The target is an oxidoreductase from Actinomycetes.

Target sequence: MTGRLEGKVAVITGTGRGMARQVALRFAAEGASIVGCDINAEAAEETLAIVRAAGGRMESLHPIDLSNEEDAHQLLEFAVEKFGGIDVLHNSAMQLRLGTVEDSSLAAGNSPSTTH

Starting minibinder sequence: PLVYKRNKDEEIVEPGFRAVIFIRKQFIQVRVIDIDENSVTVRYADGIIETFRKEEISMIFKIN

Predicted starting complex, target first:
Amino acid sequence: MTGRLEGKVAVITGTGRGMARQVALRFAAEGASIVGCDINAEAAEETLAIVRAAGGRMESLHPIDLSNEEDAHQLLEFAVEKFGGIDVLHNSAMQLRLGTVEDSSLAAGNSPSTTH
Amino acid sequence: PLVYKRNKDEEIVEPGFRAVIFIRKQFIQVRVIDIDENSVTVRYADGIIETFRKEEISMIFKIN
């Protein structure tokens, strides 16, 4: 298998949501080993099954609540345990940087901070 | 291997590192661009630069 991510380990959060599922599929098709997580265990399990059925390498830790620092530690330790490290991190609905209340001055939503 | 145990020492975080930081309940991928005695300056993926007090960062992992 000769993908652009061959030999890389990608941590993808929020894999129970459709967008992160597609990222997991794409990264796995590019040769990456995937570590997924979601607070919704049933949805995360479905993504795991779909990626593996497509021939991808994936492990998933669920349920994981990233508002909990201990869960965040556990996720990164799991990635090391399963695949030896981390090369890429992809957050579902990712903020490019820390958002604050001021970043949502006109829109209090889940949009990326892209006013520039 | 992860370097988060080594971020207890000021010398394990160096300019040029790619890293994942955990701050305010979020994982954020950054490049470390400068380190002072009490602060770390990072560059986000979109090129924006921000400076944090070291105490604001609860976890840092060096990544490849």
């Amino acid at each position: 298998m000769t993908g652009r991510l061959e030999g890389k380990v990608a941590v993808i959060t929020g894999t129970g949501r459709g967008m992160a599922r597609q990222v997991a599929l794409r990264f796995a098709a590019e040769g990456a080993s995937i570590v997924g997580c979601d607070i919704n265990a049933e949805a995360a399990e479905e993504t795991l099954a779909i990626v593996r059925a497509a021939g991808g390498r994936m492990e998933s830790l669920h349920p994981i609540d990233l508002s909990n620092e201990e869960d965040a530690h556990q996720l990164l330790e799991f990635a090391v345990e399963k695949f030896g490290g981390i090369d890429v991190l992809h957050n579902s609905a990712m903020q490019l940087r820390l958002g604050t209340v001021e970043d949502s001055s006109l829109a209090a939503g889940n949009s990326p901070s892209t006013t520039h | 291997p992860l370097v988060y145990k080594r971020n207890k020492d000021e010398e394990i975080v160096e300019p040029g590192f790619r890293a994942v930081i955990f701050i305010r309940k979020q994982f954020i991928q950054v490049r470390v661009i400068d380190i002072d005695e009490n602060s770390v300056t990072v560059r986000y993926a979109d090129g924006i630069i921000e400076t944090f007090r070291k105490e604001e960062i609860s976890m840092i992992f060096k990544i490849n």

Nothing here has been assayed: the structures and all effects on binding are a model's predictions.

The first variant is F22Y+F61G. On the binder, F22 sits in the second strand and rests against E69 and A72 of a target helix, while F61, in the sixth strand, touches L76 farther along that helix. Predicted binding is essentially unchanged, and the starting design remains the parent sequence. The binder shifts, with Y22 keeping the old packing and adding a hydrogen bond to the backbone of target L66. G61 makes no steady contact, and binder R24 leaves target L98. A gain at one position may offset a loss at the other, but the pair cannot be separated.

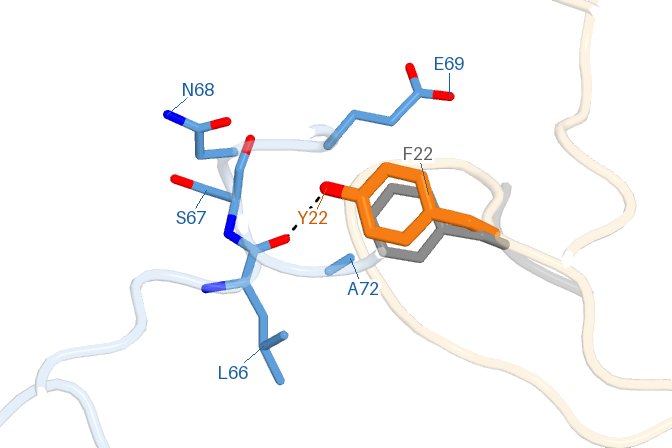
F22Y beside target L66, S67, N68, E69 and A72, with the old side chain in gray, the new one in orange and target residues in blue. Only one of the repeated predictions is pictured each time, with dashes for its possible hydrogen bonds; the discussion ignores those that don't recur across predictions.

Q26L changes a glutamine in the binder's third strand that only grazes target Q95 and L98. The modelled interface improves, and this variant becomes the parent sequence. Leucine touches those residues just as lightly, so its own contacts do not explain the gain. The differences lie nearby: binder V20 reaches target L76, F22 reaches N68, and F27 trades L76 for T13. Leucine may help the strand settle, though that is only an inference.

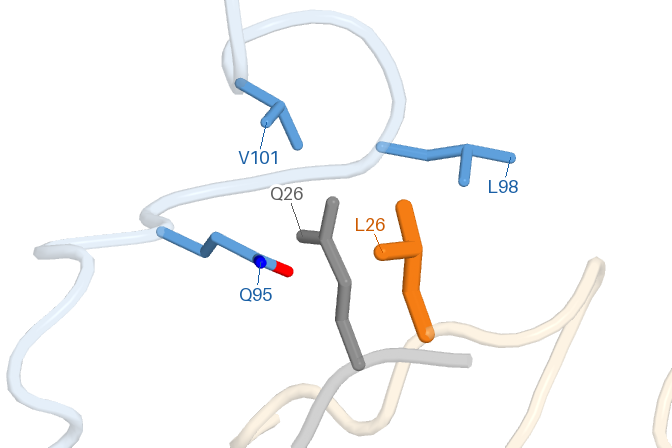
Q26L near target Q95, L98 and V101.

K5I+F61L pairs a first-strand lysine that has no steady target contact with F61, which now lies across target H73, L76, E77, V80 and I86. The variant scores below the parent sequence and is set aside. The model cannot place it reliably, so there are no new contacts to read. Leucine is hydrophobic but smaller than phenylalanine and may cover this broad patch poorly, although K5I could also contribute.

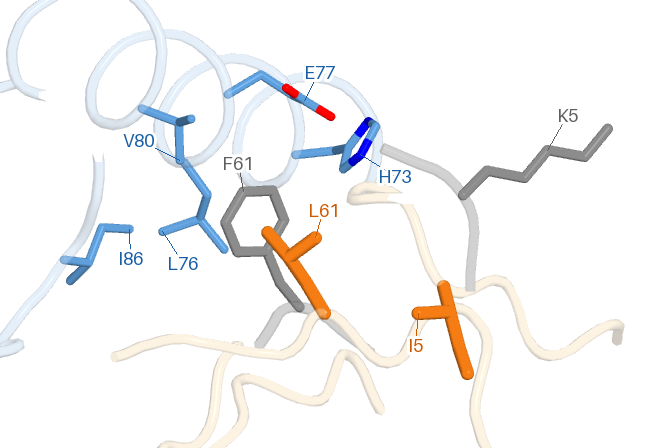
F61L and K5I laid onto the parent's pose, with target H73, L76, E77, V80 and I86.

In F22Q+F61Q, two binder rings become polar amides. F22 packs against target S67, N68, E69 and A72, and F61 covers the patch around target L76 and V80. Predicted binding is greatly reduced, and neither mutation is kept. Again no dependable pose emerges. Burying an amide is costly unless it finds hydrogen-bond partners, so glutamine is probably a poor substitute at one or both sites.

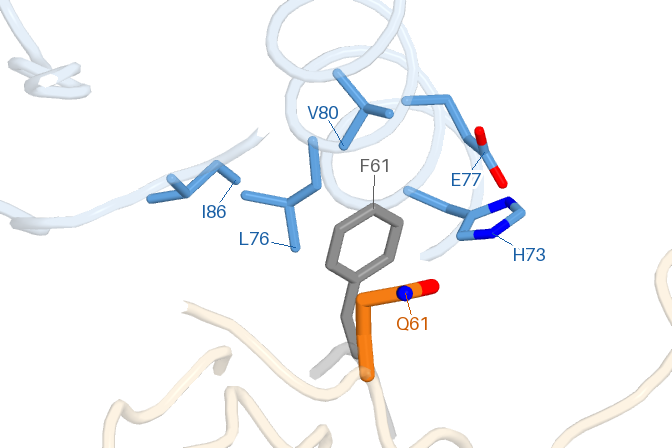
F61Q laid onto the parent's pose, against target H73, L76, E77, V80 and I86.

L26V+G47V alters binder L26, still in light contact with target Q95 and L98, and G47, a fifth-strand residue with no steady partner on the target. This variant comes out behind in the prediction and is dropped. V26 brushes target N91, Q95 and L98, and V47 stays out of contact. As the pose moves, binder F27 gains target L76 and M59 gains A72, but V20 loses L76, F22 loses N68 and I28 loses R97. Either the shorter side chain at 26 or the loss of glycine's backbone freedom at 47 could be responsible.

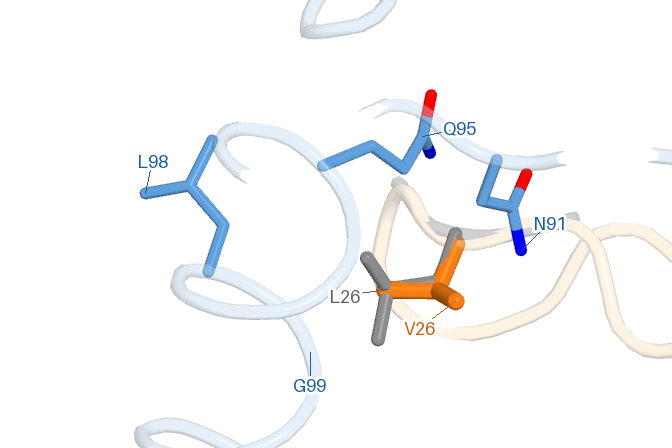
L26V with the old binder laid onto the new pose, near target N91, Q95, L98 and G99.

Next comes R24Y+M59F. Binder R24 is a loop residue leaning on target L98, and M59, in the sixth strand, contacts target H73 and L76. The modelled interface improves greatly, and both mutations enter the parent sequence. Y24 has no steady contact, whereas F59 spreads over target E69, A72, H73 and L76. The binder repositions, letting F27 add target L75 and L76 and Q29 hydrogen-bond to the backbone of D87, while giving up contacts with target N68, R97 and L98. A flat ring plausibly covers the helix face better than a flexible methionine, though R24Y may share the credit.

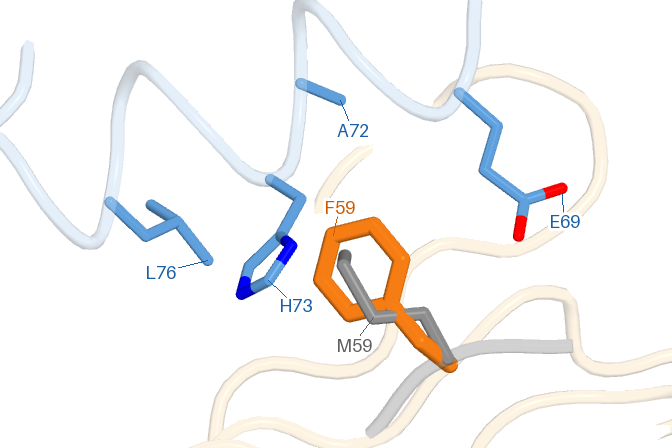
M59F against target E69, A72, H73 and L76.

Q29M+E50H replaces binder Q29, a third-strand residue hydrogen-bonded to the backbone of target D87 and L89, along with E50, which lies in the fifth strand without steady target contact. The variant is superior by the score and takes over as the parent sequence. M29 packs against target I86, D87 and L89, and binder R18 gains a hydrogen bond to the backbone of I86. H50 remains out of contact. Flexible, nonpolar packing between an isoleucine and a leucine may be worth more than the lost hydrogen bonds, but an indirect effect of E50H cannot be excluded.

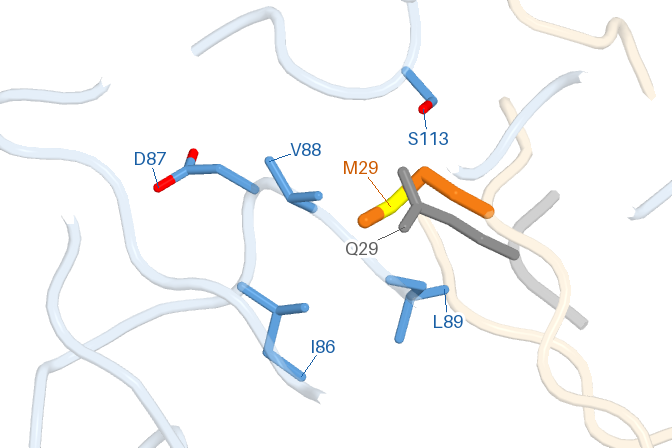
Q29M beside target I86, D87, V88, L89 and S113.

M29Y puts an aromatic ring where binder M29 nestles against target I86, D87 and L89. Predicted binding is reduced, so methionine stays. Y29 still touches target L89 and hydrogen-bonds to the backbone of I86, but it no longer packs against I86 or D87. Binder R18 loses its own bond to I86, L2 loses target H73, and K5 loses a salt bridge with target E70. The site seems to accommodate a slender, adaptable chain better than a rigid ring.

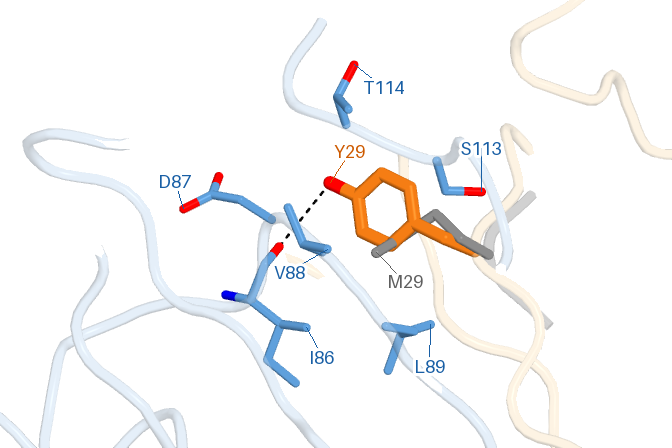
M29Y beside target I86, D87, V88, L89, S113 and T114.

F22Q is now made alone, removing the binder ring that lies over target E69 and A72. It scores far below the parent sequence and is discarded. Q22 hydrogen-bonds to the backbone of target L66 but loses the packing. The pose shifts, and binder L2, K5 and K25 lose their contacts with target H73, E70 and S67, respectively. Tyrosine made a bond to the same backbone earlier while retaining its packing, which suggests that the ring is what matters here. Alanine's tiny side chain leaves room on a helix surface for just such a ring.

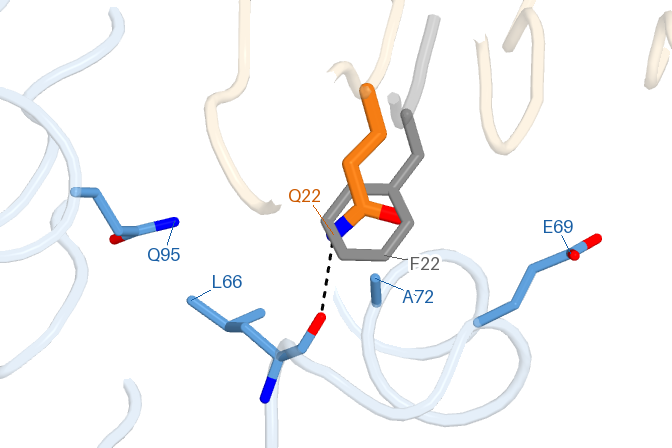
F22Q near target L66, E69, A72 and Q95.

F22L+F61N changes that same binder ring over target E69 and A72, together with F61, which spans target H73, L76, E77 and V80. The modelled interface deteriorates sharply, and the parent sequence stands. No trustworthy pose is available to show what the new residues do. Leucine offers less flat surface than phenylalanine, and asparagine is short and polar, so both could weaken the predicted grip on the helix. This variant cannot tell us whether leucine alone would be tolerated.

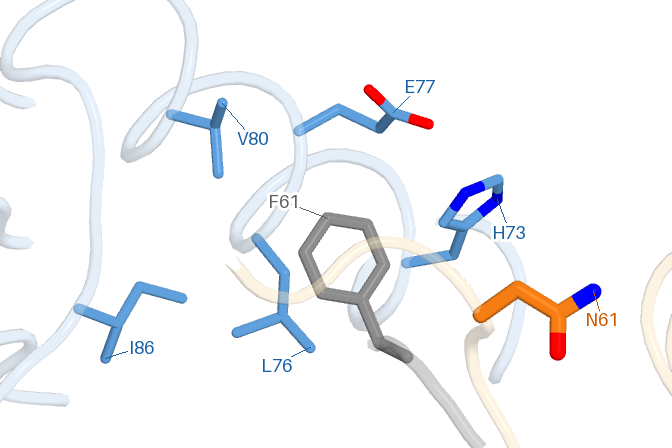
F61N laid onto the parent's pose, against target H73, L76, E77, V80 and I86.

V20F+F27H involves neighbouring binder strands. V20 touches target L76 and L89, while F27 sits among target T13, L66, A72, L75, L76 and L89 and hydrogen-bonds through its backbone to N91. The variant falls far behind in the prediction and is not carried forward. Its position on the target is too uncertain to interpret. Histidine would bring polar nitrogens into a leucine-rich pocket, and a phenylalanine at 20 might crowd the same space. Either could account for the result.

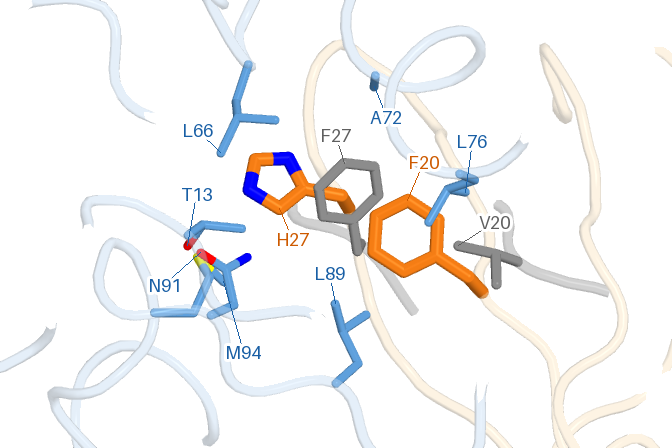
F27H and V20F with target T13, L66, A72, L76, L89, N91 and M94.

With R18L+F61I, the residues replaced are binder R18, a second-strand arginine bonded to the backbone of target I86, and F61, lying on target H73, L76, E77 and V80. The result is far inferior by the score, and both mutations are left behind. L18 has no steady contact, and I61 keeps only target H73 and L76. In the shifted pose, binder K25 loses its backbone bond to target Q95, and L26 swaps target G99 for M94. Isoleucine appears too short to span the helix patch, but the missing arginine bond may matter as well.

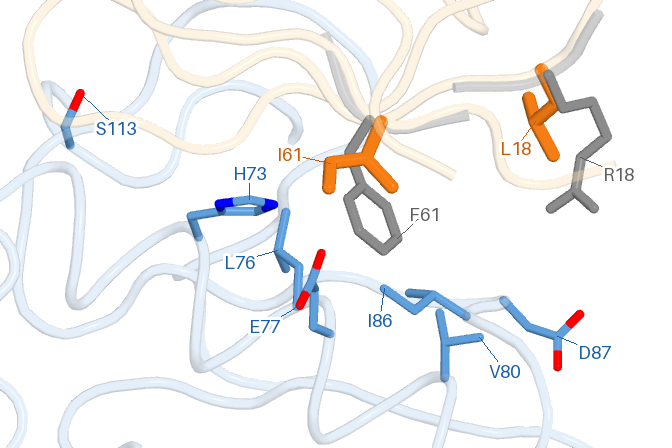
F61I and R18L with target H73, L76, E77, V80, I86, D87 and S113.

I28S changes a third-strand binder residue that only skims target L89. The variant scores level with the parent sequence, which is retained. S28 makes the same faint contact, and binder Y24 picks up a backbone-to-backbone hydrogen bond with target G99. Adjacent side chains in a strand point to opposite faces, so with F27 and M29 directed at the target, position 28 probably has little to do at the interface.

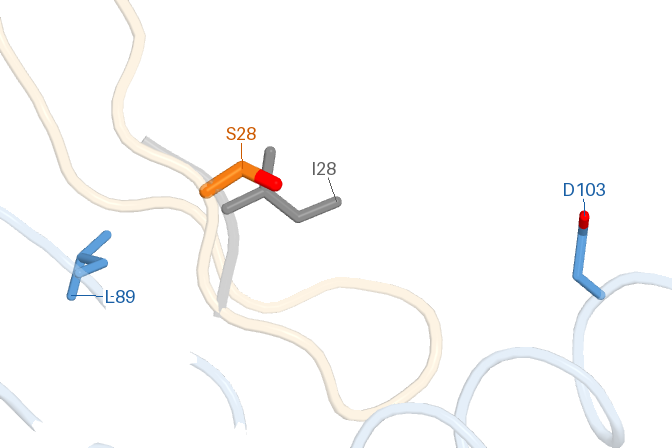
I28S with target L89 and D103.

F59H exchanges one binder ring for another at the site covering target A72, H73 and L76. Predicted binding is strongly reduced, and phenylalanine is kept. H59 contacts and hydrogen-bonds to target H73 but lets go of A72 and L76. The binder moves, picking up contacts with target L76, V88 and M94 through other residues, while its L2, K5 and K25 lose target H73, E70 and S67. A ring alone is evidently not enough, and the likely requirement is a broad nonpolar surface.

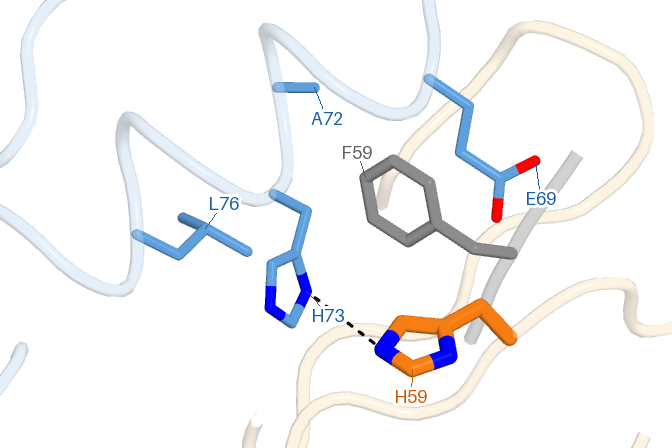
F59H against target E69, A72, H73 and L76.

D46V+S58R combines binder D46, a loop residue that by now has no steady target contact, with S58, which touches and hydrogen-bonds to target E69 from the sixth strand. The modelled interface deteriorates, and the parent sequence is unchanged. R58 packs against E69 and forms a salt bridge with it, V46 stays out of contact, and binder L26 loses target G99. The contacts do not clearly explain the decline. An exposed salt bridge often adds little because water competes for both charges, and valine may also disturb the binder's loop.

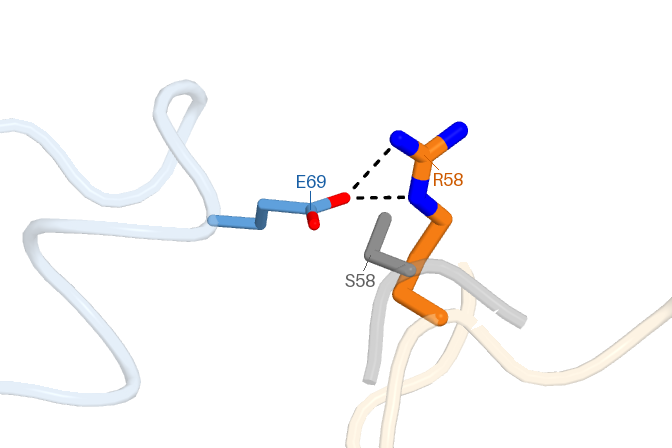
S58R beside target E69.

L26I+A45L changes binder L26, which now packs against target N91, Q95, L96 and G99, and A45, a loop residue without steady target contact. The variant is about even with the parent sequence in the prediction and does not replace it. I26 retains only target Q95 and L96, and L45 finds no partner. Position 26 seems able to take either branched side chain of this size, even with somewhat less contact.

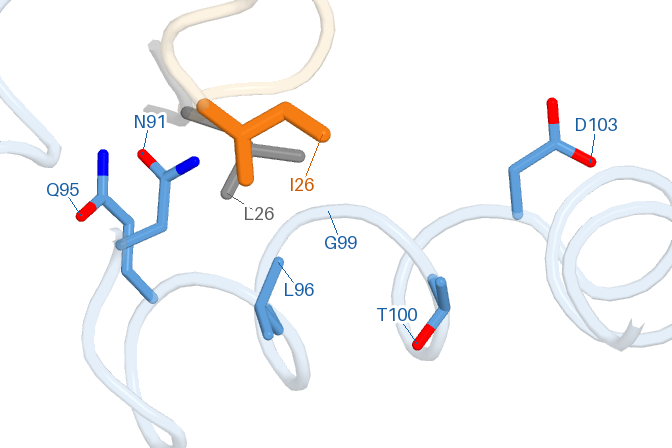
L26I near target N91, Q95, L96, G99, T100 and D103.

The best design overall is therefore the one reached with Q29M+E50H. It carries R24Y+Q26L+Q29M+E50H+M59F, scores far above the starting design and has a confidently predicted interface.

Final sequence: PLVYKRNKDEEIVEPGFRAVIFIYKLFIMVRVIDIDENSVTVRYADGIIHTFRKEEISFIFKIN

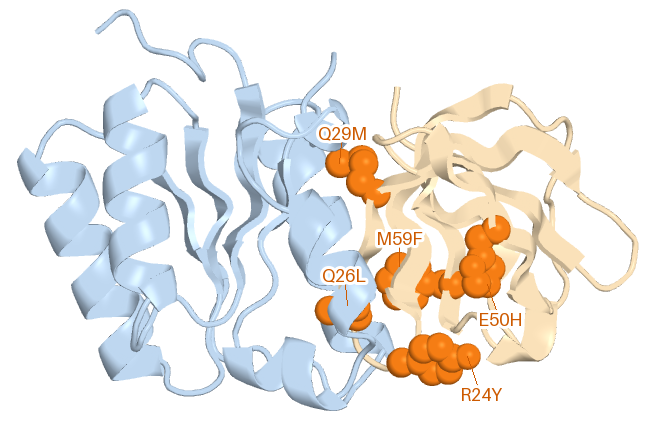
The whole final complex, with the target in pale blue, the binder in pale orange and the side chains that differ from the start as orange spheres.

The predictions favor a binder that lays large nonpolar rings along the target helix from E69 to V80 and fills the adjoining hydrophobic pocket. Binder positions 22 and 59 have the clearest need for such rings, since a polar replacement at either is enough for a large predicted loss. Phenylalanine is also favored at 27, in the pocket around target L66, L75, L76 and L89, with a small valine beside it at 20, and at 61, over target L76 and V80. Those preferences rest on paired mutations, and losing F61 was tolerated in the starting pose alongside F22Y.

At the edges, the predictions favor flexible methionine over tyrosine at binder position 29, against target I86 and L89, and leucine or isoleucine at 26, near target Q95 and L96. Binder K5, R18, K25 and S58 supply polar contacts to target E70, I86, S67 and E69, though none is tested alone, while position 28 tolerates serine. What to avoid, by these predictions, is shrinking the central rings, crowding the pocket, or giving up their nonpolar packing for a single hydrogen bond.